Q: What is the target, and where does the binder sit on it?

A: It is a bacterial insertion element IS402-like domain-containing protein, possibly just one domain of it. The site is mostly helical, a stretch of aliphatic and aromatic side chains mixed with polar and charged ones.

Q: The target sequence is: MTRKAYDTDLTDQEWAHLESYFSKHRTYKWSKRELVNATLYITKTGCQWRMLPHDFPPYPTVWSFFRRAKESGLWDTILTELVKKSD

The starting design, a 65-residue minibinder, is: SDDDDAVIISVGLRLIDAFQFFFTRDMRAAIASGSASPEDISSFREMMATYKKLKAILEERLRRR

This is the structural model for those sequences.
Amino acid sequence: MTRKAYDTDLTDQEWAHLESYFSKHRTYKWSKRELVNATLYITKTGCQWRMLPHDFPPYPTVWSFFRRAKESGLWDTILTELVKKSD
Amino acid sequence: SDDDDAVIISVGLRLIDAFQFFFTRDMRAAIASGSASPEDISSFREMMATYKKLKAILEERLRRR
């Protein structure tokens, strides 16, 4: 049974363009797609991390994921490649 | 495909909005708590300038569709 859909959720087409940038070998309990969905939800609503609905991954996990991806350069890599691909 | 390009632009813009939102919130909190160094502030401004450039490119491509 899947959680309630939010208007901010990635579509299958959007996720298809992001999926390859995330490690397939991680044994995360939480889906990378769901971690990105949580990030997009907070951005749109402006809510605090603590106010993230509980049907998303726990906010400390989402926060750690977001920060680690920035520190590793993953976000910058993704953005650069998306800009190149749309040219 | 044209549909695929629109999707790429859309998700790129959504990610840029997220990064601008979160890093601005983090920087404001760091300044308020006194934990932001001048180097931290300078690095933040460079990052935001880069995101502005990328956003402008994607918005222009979206308009051309």

What kind of evidence is there?

A: Every structure and outcome here is computed, and none comes from a binding measurement. In the starting model, the binder's first helix supplies most of the interface, with support from its second.

Q: What does the first trial, I8M in the first helix, do?

A: It ranks about level with the start and is not kept. Methionine lies against target H17, L82, K85 and S86, just as isoleucine does, which suggests that either hydrophobic shape can cover this patch. Nearby, binder D4 gains a hydrogen bond to target Q13, while binder S10 loses its bond to target E14.

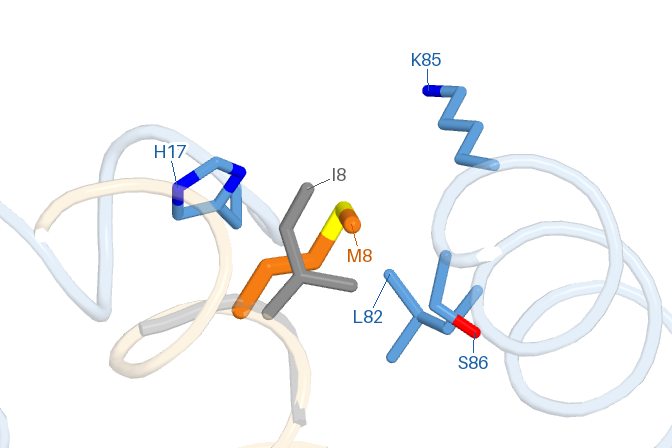
I8M beside target H17, L82, K85 and S86, with the old side chain gray, the new one orange and target residues blue. Each close-up shows one of several predicted models, with close polar atoms joined by dashes; the description keeps to bonds found in a majority of the models.

Q: And L15S, further along that helix?

A: Predicted binding is weaker, so leucine stays. It grazes target L18, I78, L79 and L82, whereas serine only brushes L79. A small polar side chain probably leaves this hydrophobic patch poorly covered, so even light contacts may matter.

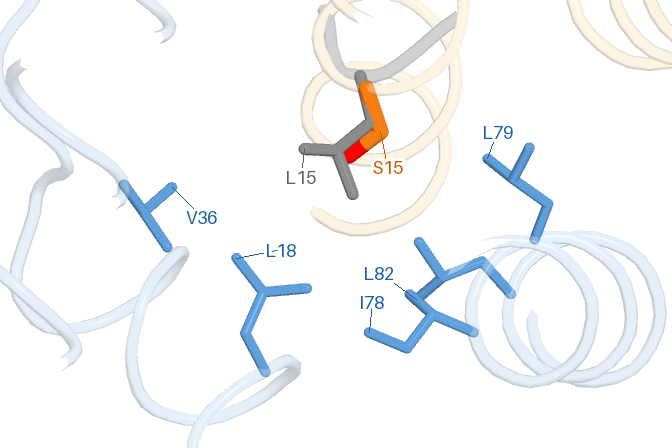
L15S with target L18, V36, I78, L79 and L82.

Q: How does R61Q fare in the second helix?

A: It ranks lower and is dropped. Arginine forms a salt bridge with target D87 and hydrogen bonds to target S86 and the V83 backbone. Glutamine retains the S86 bond and still touches D87, but the salt bridge and backbone bond disappear. Arginine's charge and reach both appear useful.

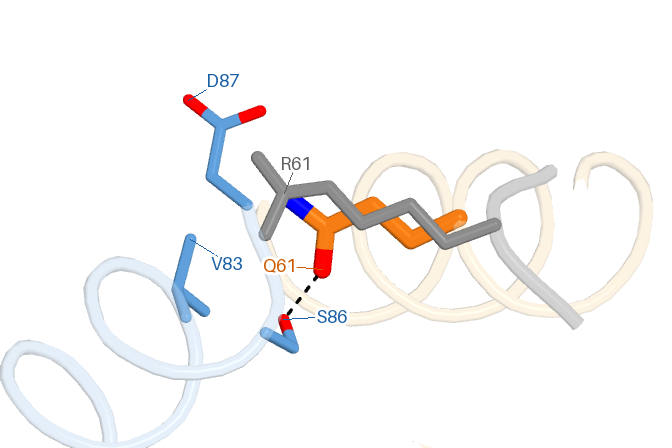
R61Q with target V83, S86 and D87.

Q: What about L54N, in the same helix?

A: The modelled interface improves, making this the best design so far. Leucine rests against target V83, while asparagine touches both V83 and L79; binder Y51 loses its hydrogen bond to target D76. These contacts do not readily explain why a polar residue is preferred beside hydrophobic ones.

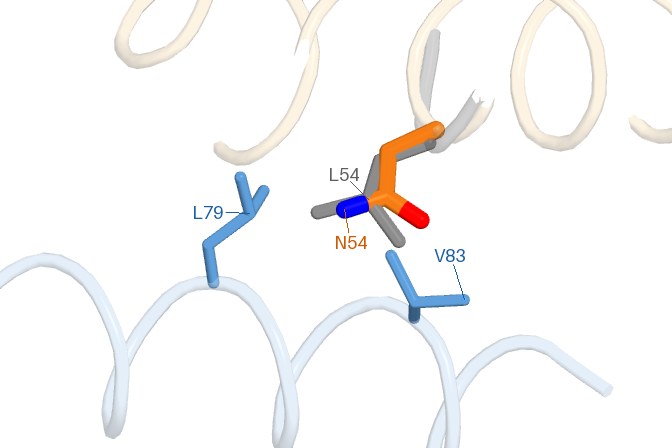
L54N with target L79 and V83.

Q: With L54N carried forward, what comes of S10H/G12Y/D17Q in the first helix?

A: The combination ranks far lower and is discarded. Histidine lacks serine's hydrogen bond to target E14. Tyrosine presses against target L18, I78, L79 and L82, where glycine only skims the last two, and glutamine makes fuller contact with target T43 than aspartate does. Binder D4, I8 and V11 each lose contact with a partner, so the ring may be wedging the helix away, but no single change can be blamed.

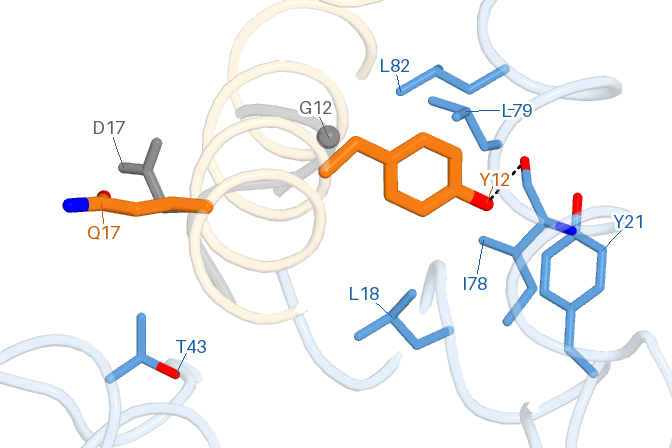
G12Y and D17Q with target L18, Y21, T43, I78, L79 and L82.

Q: What happens with A18R, also in the first helix?

A: It is expected to reduce affinity greatly, and alanine remains. Alanine sits against target T43. Arginine hydrogen bonds to T43 and reaches target T39 and L40, but binder F21 loses target I42, and binder R25 loses its bond to the target G46 backbone. The long side chain seems to make room at its neighbours' expense.

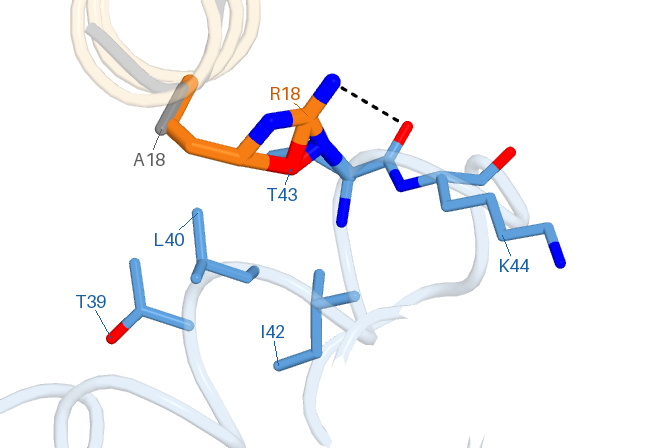
A18R with target T39, L40, I42, T43 and K44.

Q: And L15K/F19Y/R25N, along the same helix?

A: It is far inferior by the score and is not kept. Beforehand, binder L15 borders a hydrophobic patch, F19 meets target F66, W75 and L79, and R25 bonds to the backbone of target G46 and C47. The variant cannot be placed reliably, so its contacts are unknown. Burying lysine's charge could be costly, but this trial does not separate the changes.

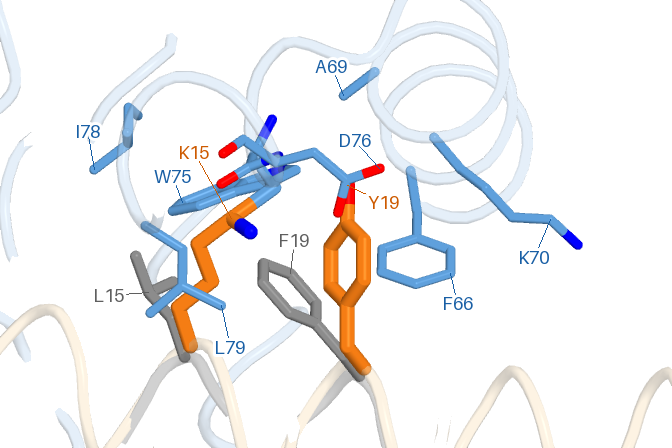
F19Y and L15K with target residues including F66, W75, I78 and L79.

Q: What does F23W do, late in the first helix?

A: The ranking hardly moves, so phenylalanine stays. Tryptophan preserves the contacts with target F66 and K70 and adds target W63. There is apparently room for a larger ring, but no clear reward for it.

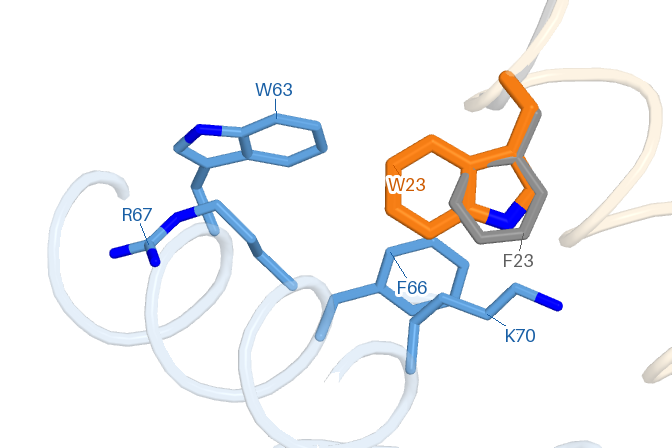
F23W with target W63, F66, R67 and K70.

Q: How about L15I?

A: The modelled interface deteriorates sharply, and leucine is retained. Leucine lightly touches target L18, W75, I78 and L82; isoleucine sits more firmly against L18, W75 and L79. The contacts alone do not explain the loss. Isoleucine branches next to the backbone, which may fit this helical position poorly despite its similar hydrophobicity.

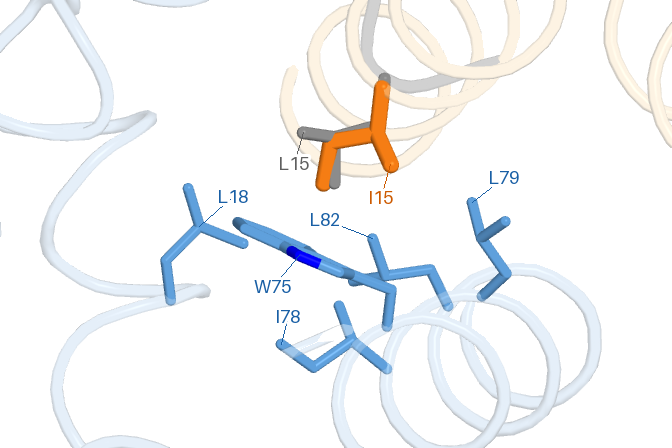
L15I with target L18, W75, I78, L79 and L82.

Q: What follows from M47K in the second helix?

A: Predicted binding is essentially unchanged, and methionine stays. It only brushes target K70, whereas lysine forms a salt bridge with target D76, and binder D26 gains another with K70. Such charge pairs may do little more than repay the cost of displacing water.

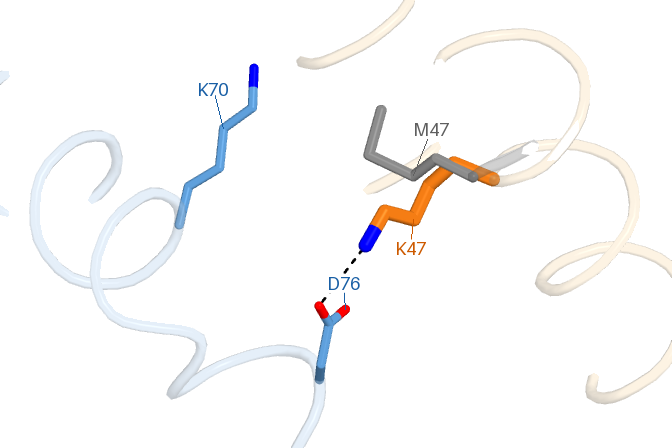
M47K with target K70 and D76.

Q: And R14Y, back in the first helix?

A: It is inferior by the score and is set aside. Arginine makes a salt bridge with target E14, bonds to the target T8 backbone and leans on target L40. Tyrosine keeps L40, adds target K44 and hydrogen bonds to E14, but gives up the charge pairing and the T8 bond. Binder R25 also loses its bonds to target G46 and C47, so the cost may be spread along the helix.

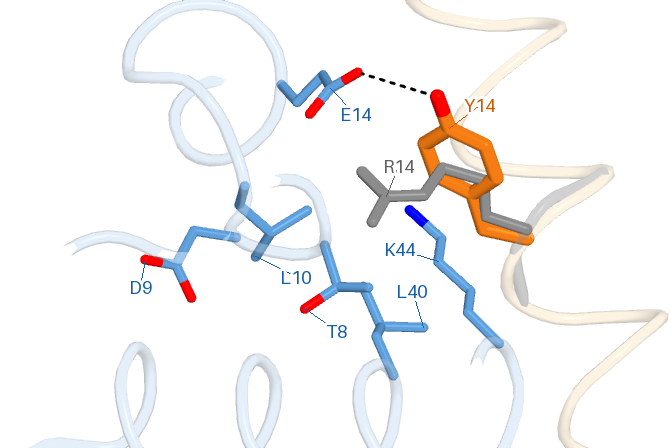
R14Y with target T8, D9, L10, E14, L40 and K44.

Q: What does F19Y do on its own?

A: It ranks lower and is not adopted. The ring still meets target F66, W75 and L79, and the added hydroxyl bonds to the W75 backbone. That bond probably fails to compensate for putting a polar group in hydrophobic surroundings.

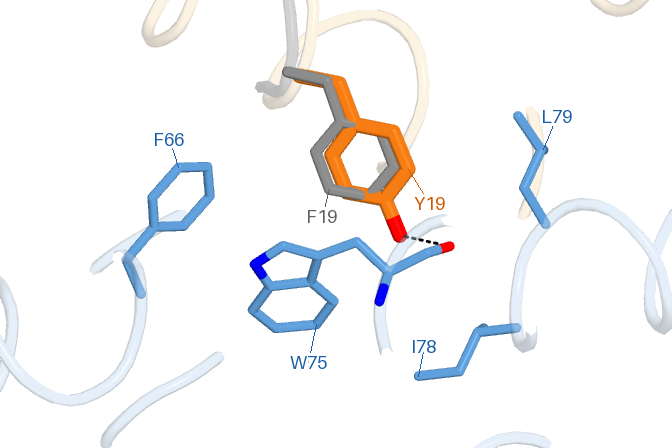
F19Y with target F66, W75, I78 and L79.

Q: And as part of R14H/F19Y/D26E?

A: Predicted binding is much weaker, so the best design so far stands. Histidine hydrogen bonds to target E14 and K44 but lacks arginine's salt bridge. Tyrosine keeps target W75 while losing F66 and L79. Glutamate reaches target W63, where aspartate has no stable partner. The drop exceeds that of F19Y alone, suggesting that one or both of the other changes add to the cost.

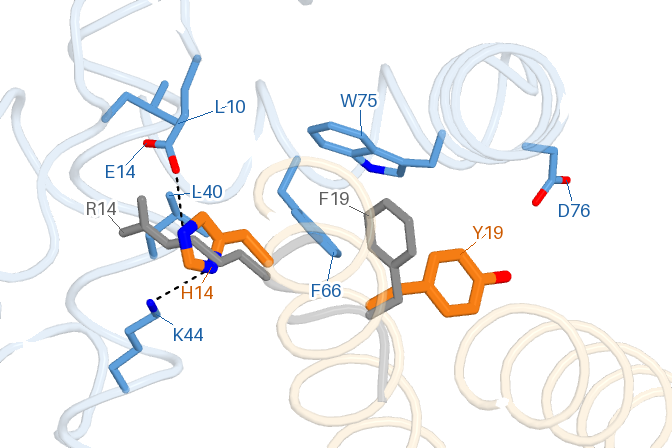
R14H and F19Y with target residues including E14, L40, K44, F66 and W75.

Q: How does F19L/F22L/N54A fare, across both helices?

A: It ranks higher and becomes the best design so far. Binder L19 keeps phenylalanine's contacts with target F66, W75 and L79. Binder L22 holds target W49 and F66 but gives up T39 and I42. Alanine only grazes target V83, where asparagine meets both L79 and V83. Elsewhere, binder L15, M47 and I57 settle against target L18, K70 and V83 respectively, though binder V11 loses target L82. Smaller side chains may let the helices seat better, but this trial cannot credit any one change.

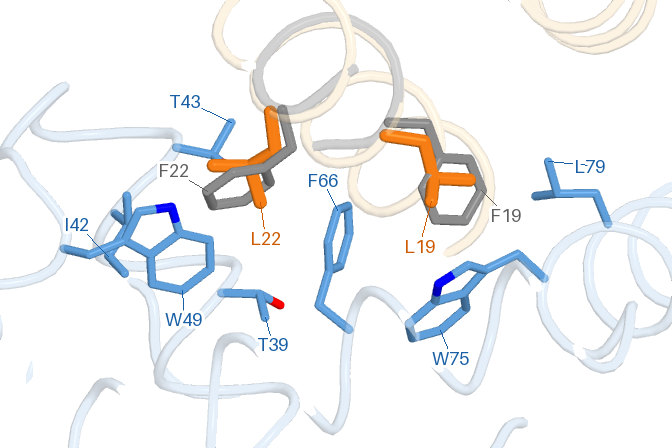
F22L and F19L with target T39, I42, T43, W49, F66, W75 and L79.

Q: From that design, what does the reversal A54N do?

A: It ranks about the same, so alanine stays. Asparagine restores fuller contact with target V83 to no clear effect. The preceding gain therefore probably comes from F19L/F22L, although their separate shares are unknown.

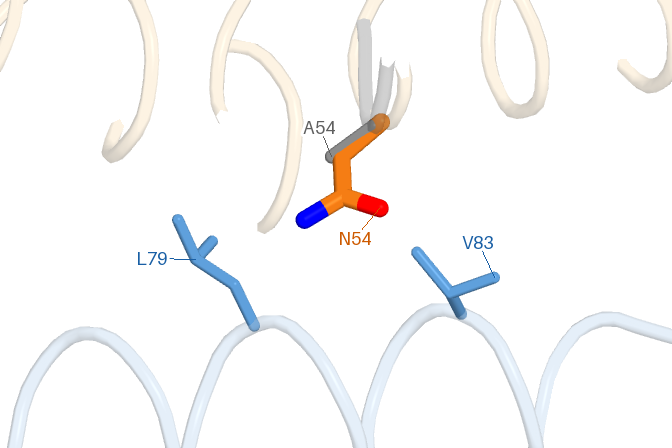
A54N with target L79 and V83.

Q: What about A18R with those leucines beside it?

A: Again the design ranks far lower, and the change is dropped. Arginine adds a hydrogen bond to alanine's partner, target T43, and touches target L40. Meanwhile binder R14 loses L40, and binder R25 loses its bond to target G46. A similar result in both backgrounds suggests that space here is tight.

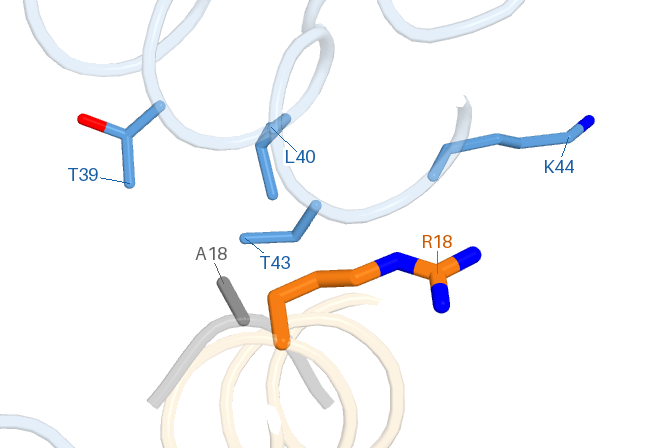
A18R with target T39, L40, T43 and K44.

Q: And D4E, near the beginning of the first helix?

A: Expected affinity is about the same, so aspartate remains. Its hydrogen bond to target H17 gives way to simple contact between glutamate and that histidine, suggesting that this particular bond matters little.

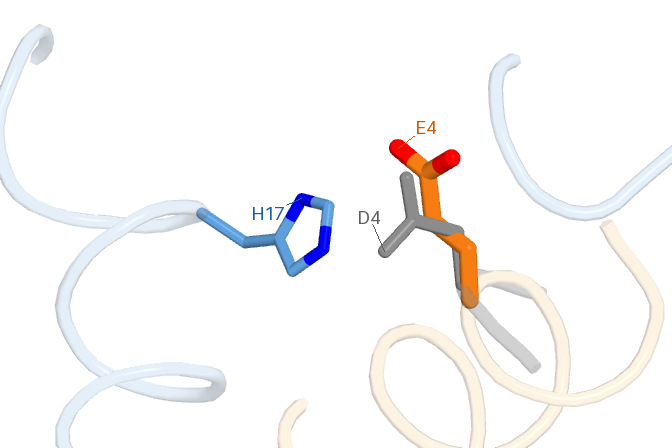
D4E with target H17.

Q: Which design is best overall?

A: The one carrying F19L/F22L/L54A relative to the start. It ranks far higher than the starting design, and its interface is predicted with confidence.

Its sequence is: SDDDDAVIISVGLRLIDALQFLFTRDMRAAIASGSASPEDISSFREMMATYKKAKAILEERLRRR

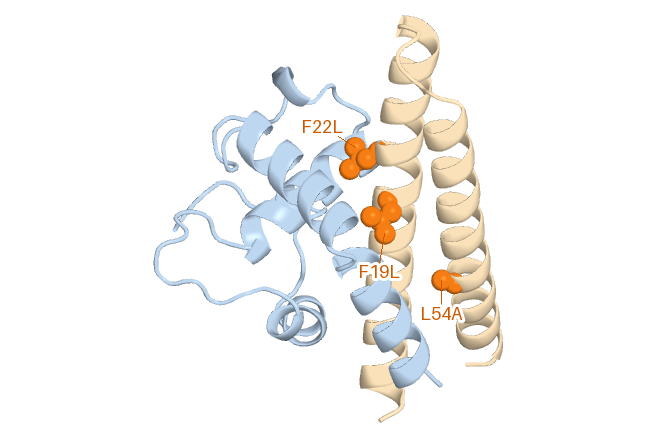
The whole final complex, with the target pale blue, the binder pale orange and side chains that differ from the start as orange spheres.

Q: What does this target want from a binder?

A: The predictions favor a hydrophobic centre with closely matched shapes. That means leucine at binder position 15 beside target L18, alanine at 18 against target T43, and leucines at 19 and 22, taken together, facing target W49, F66, W75 and L79. Binder position 23 accepts phenylalanine or tryptophan. At binder position 54, asparagine outranks leucine, and alanine does about as well as asparagine.

Around that centre they favor arginines: binder R14 paired with target E14, and binder R61 with target D87. Binder R25 bonds to the backbone of target G46 and C47, though it is never changed alone.

They disfavor serine or isoleucine at binder position 15, arginine at 18, tyrosine at 19, and giving up the salt bridges at 14 and 61. In these models, an added hydrogen bond or charge pair is no guarantee of improvement, especially when the new side chain disturbs its neighbours' contacts.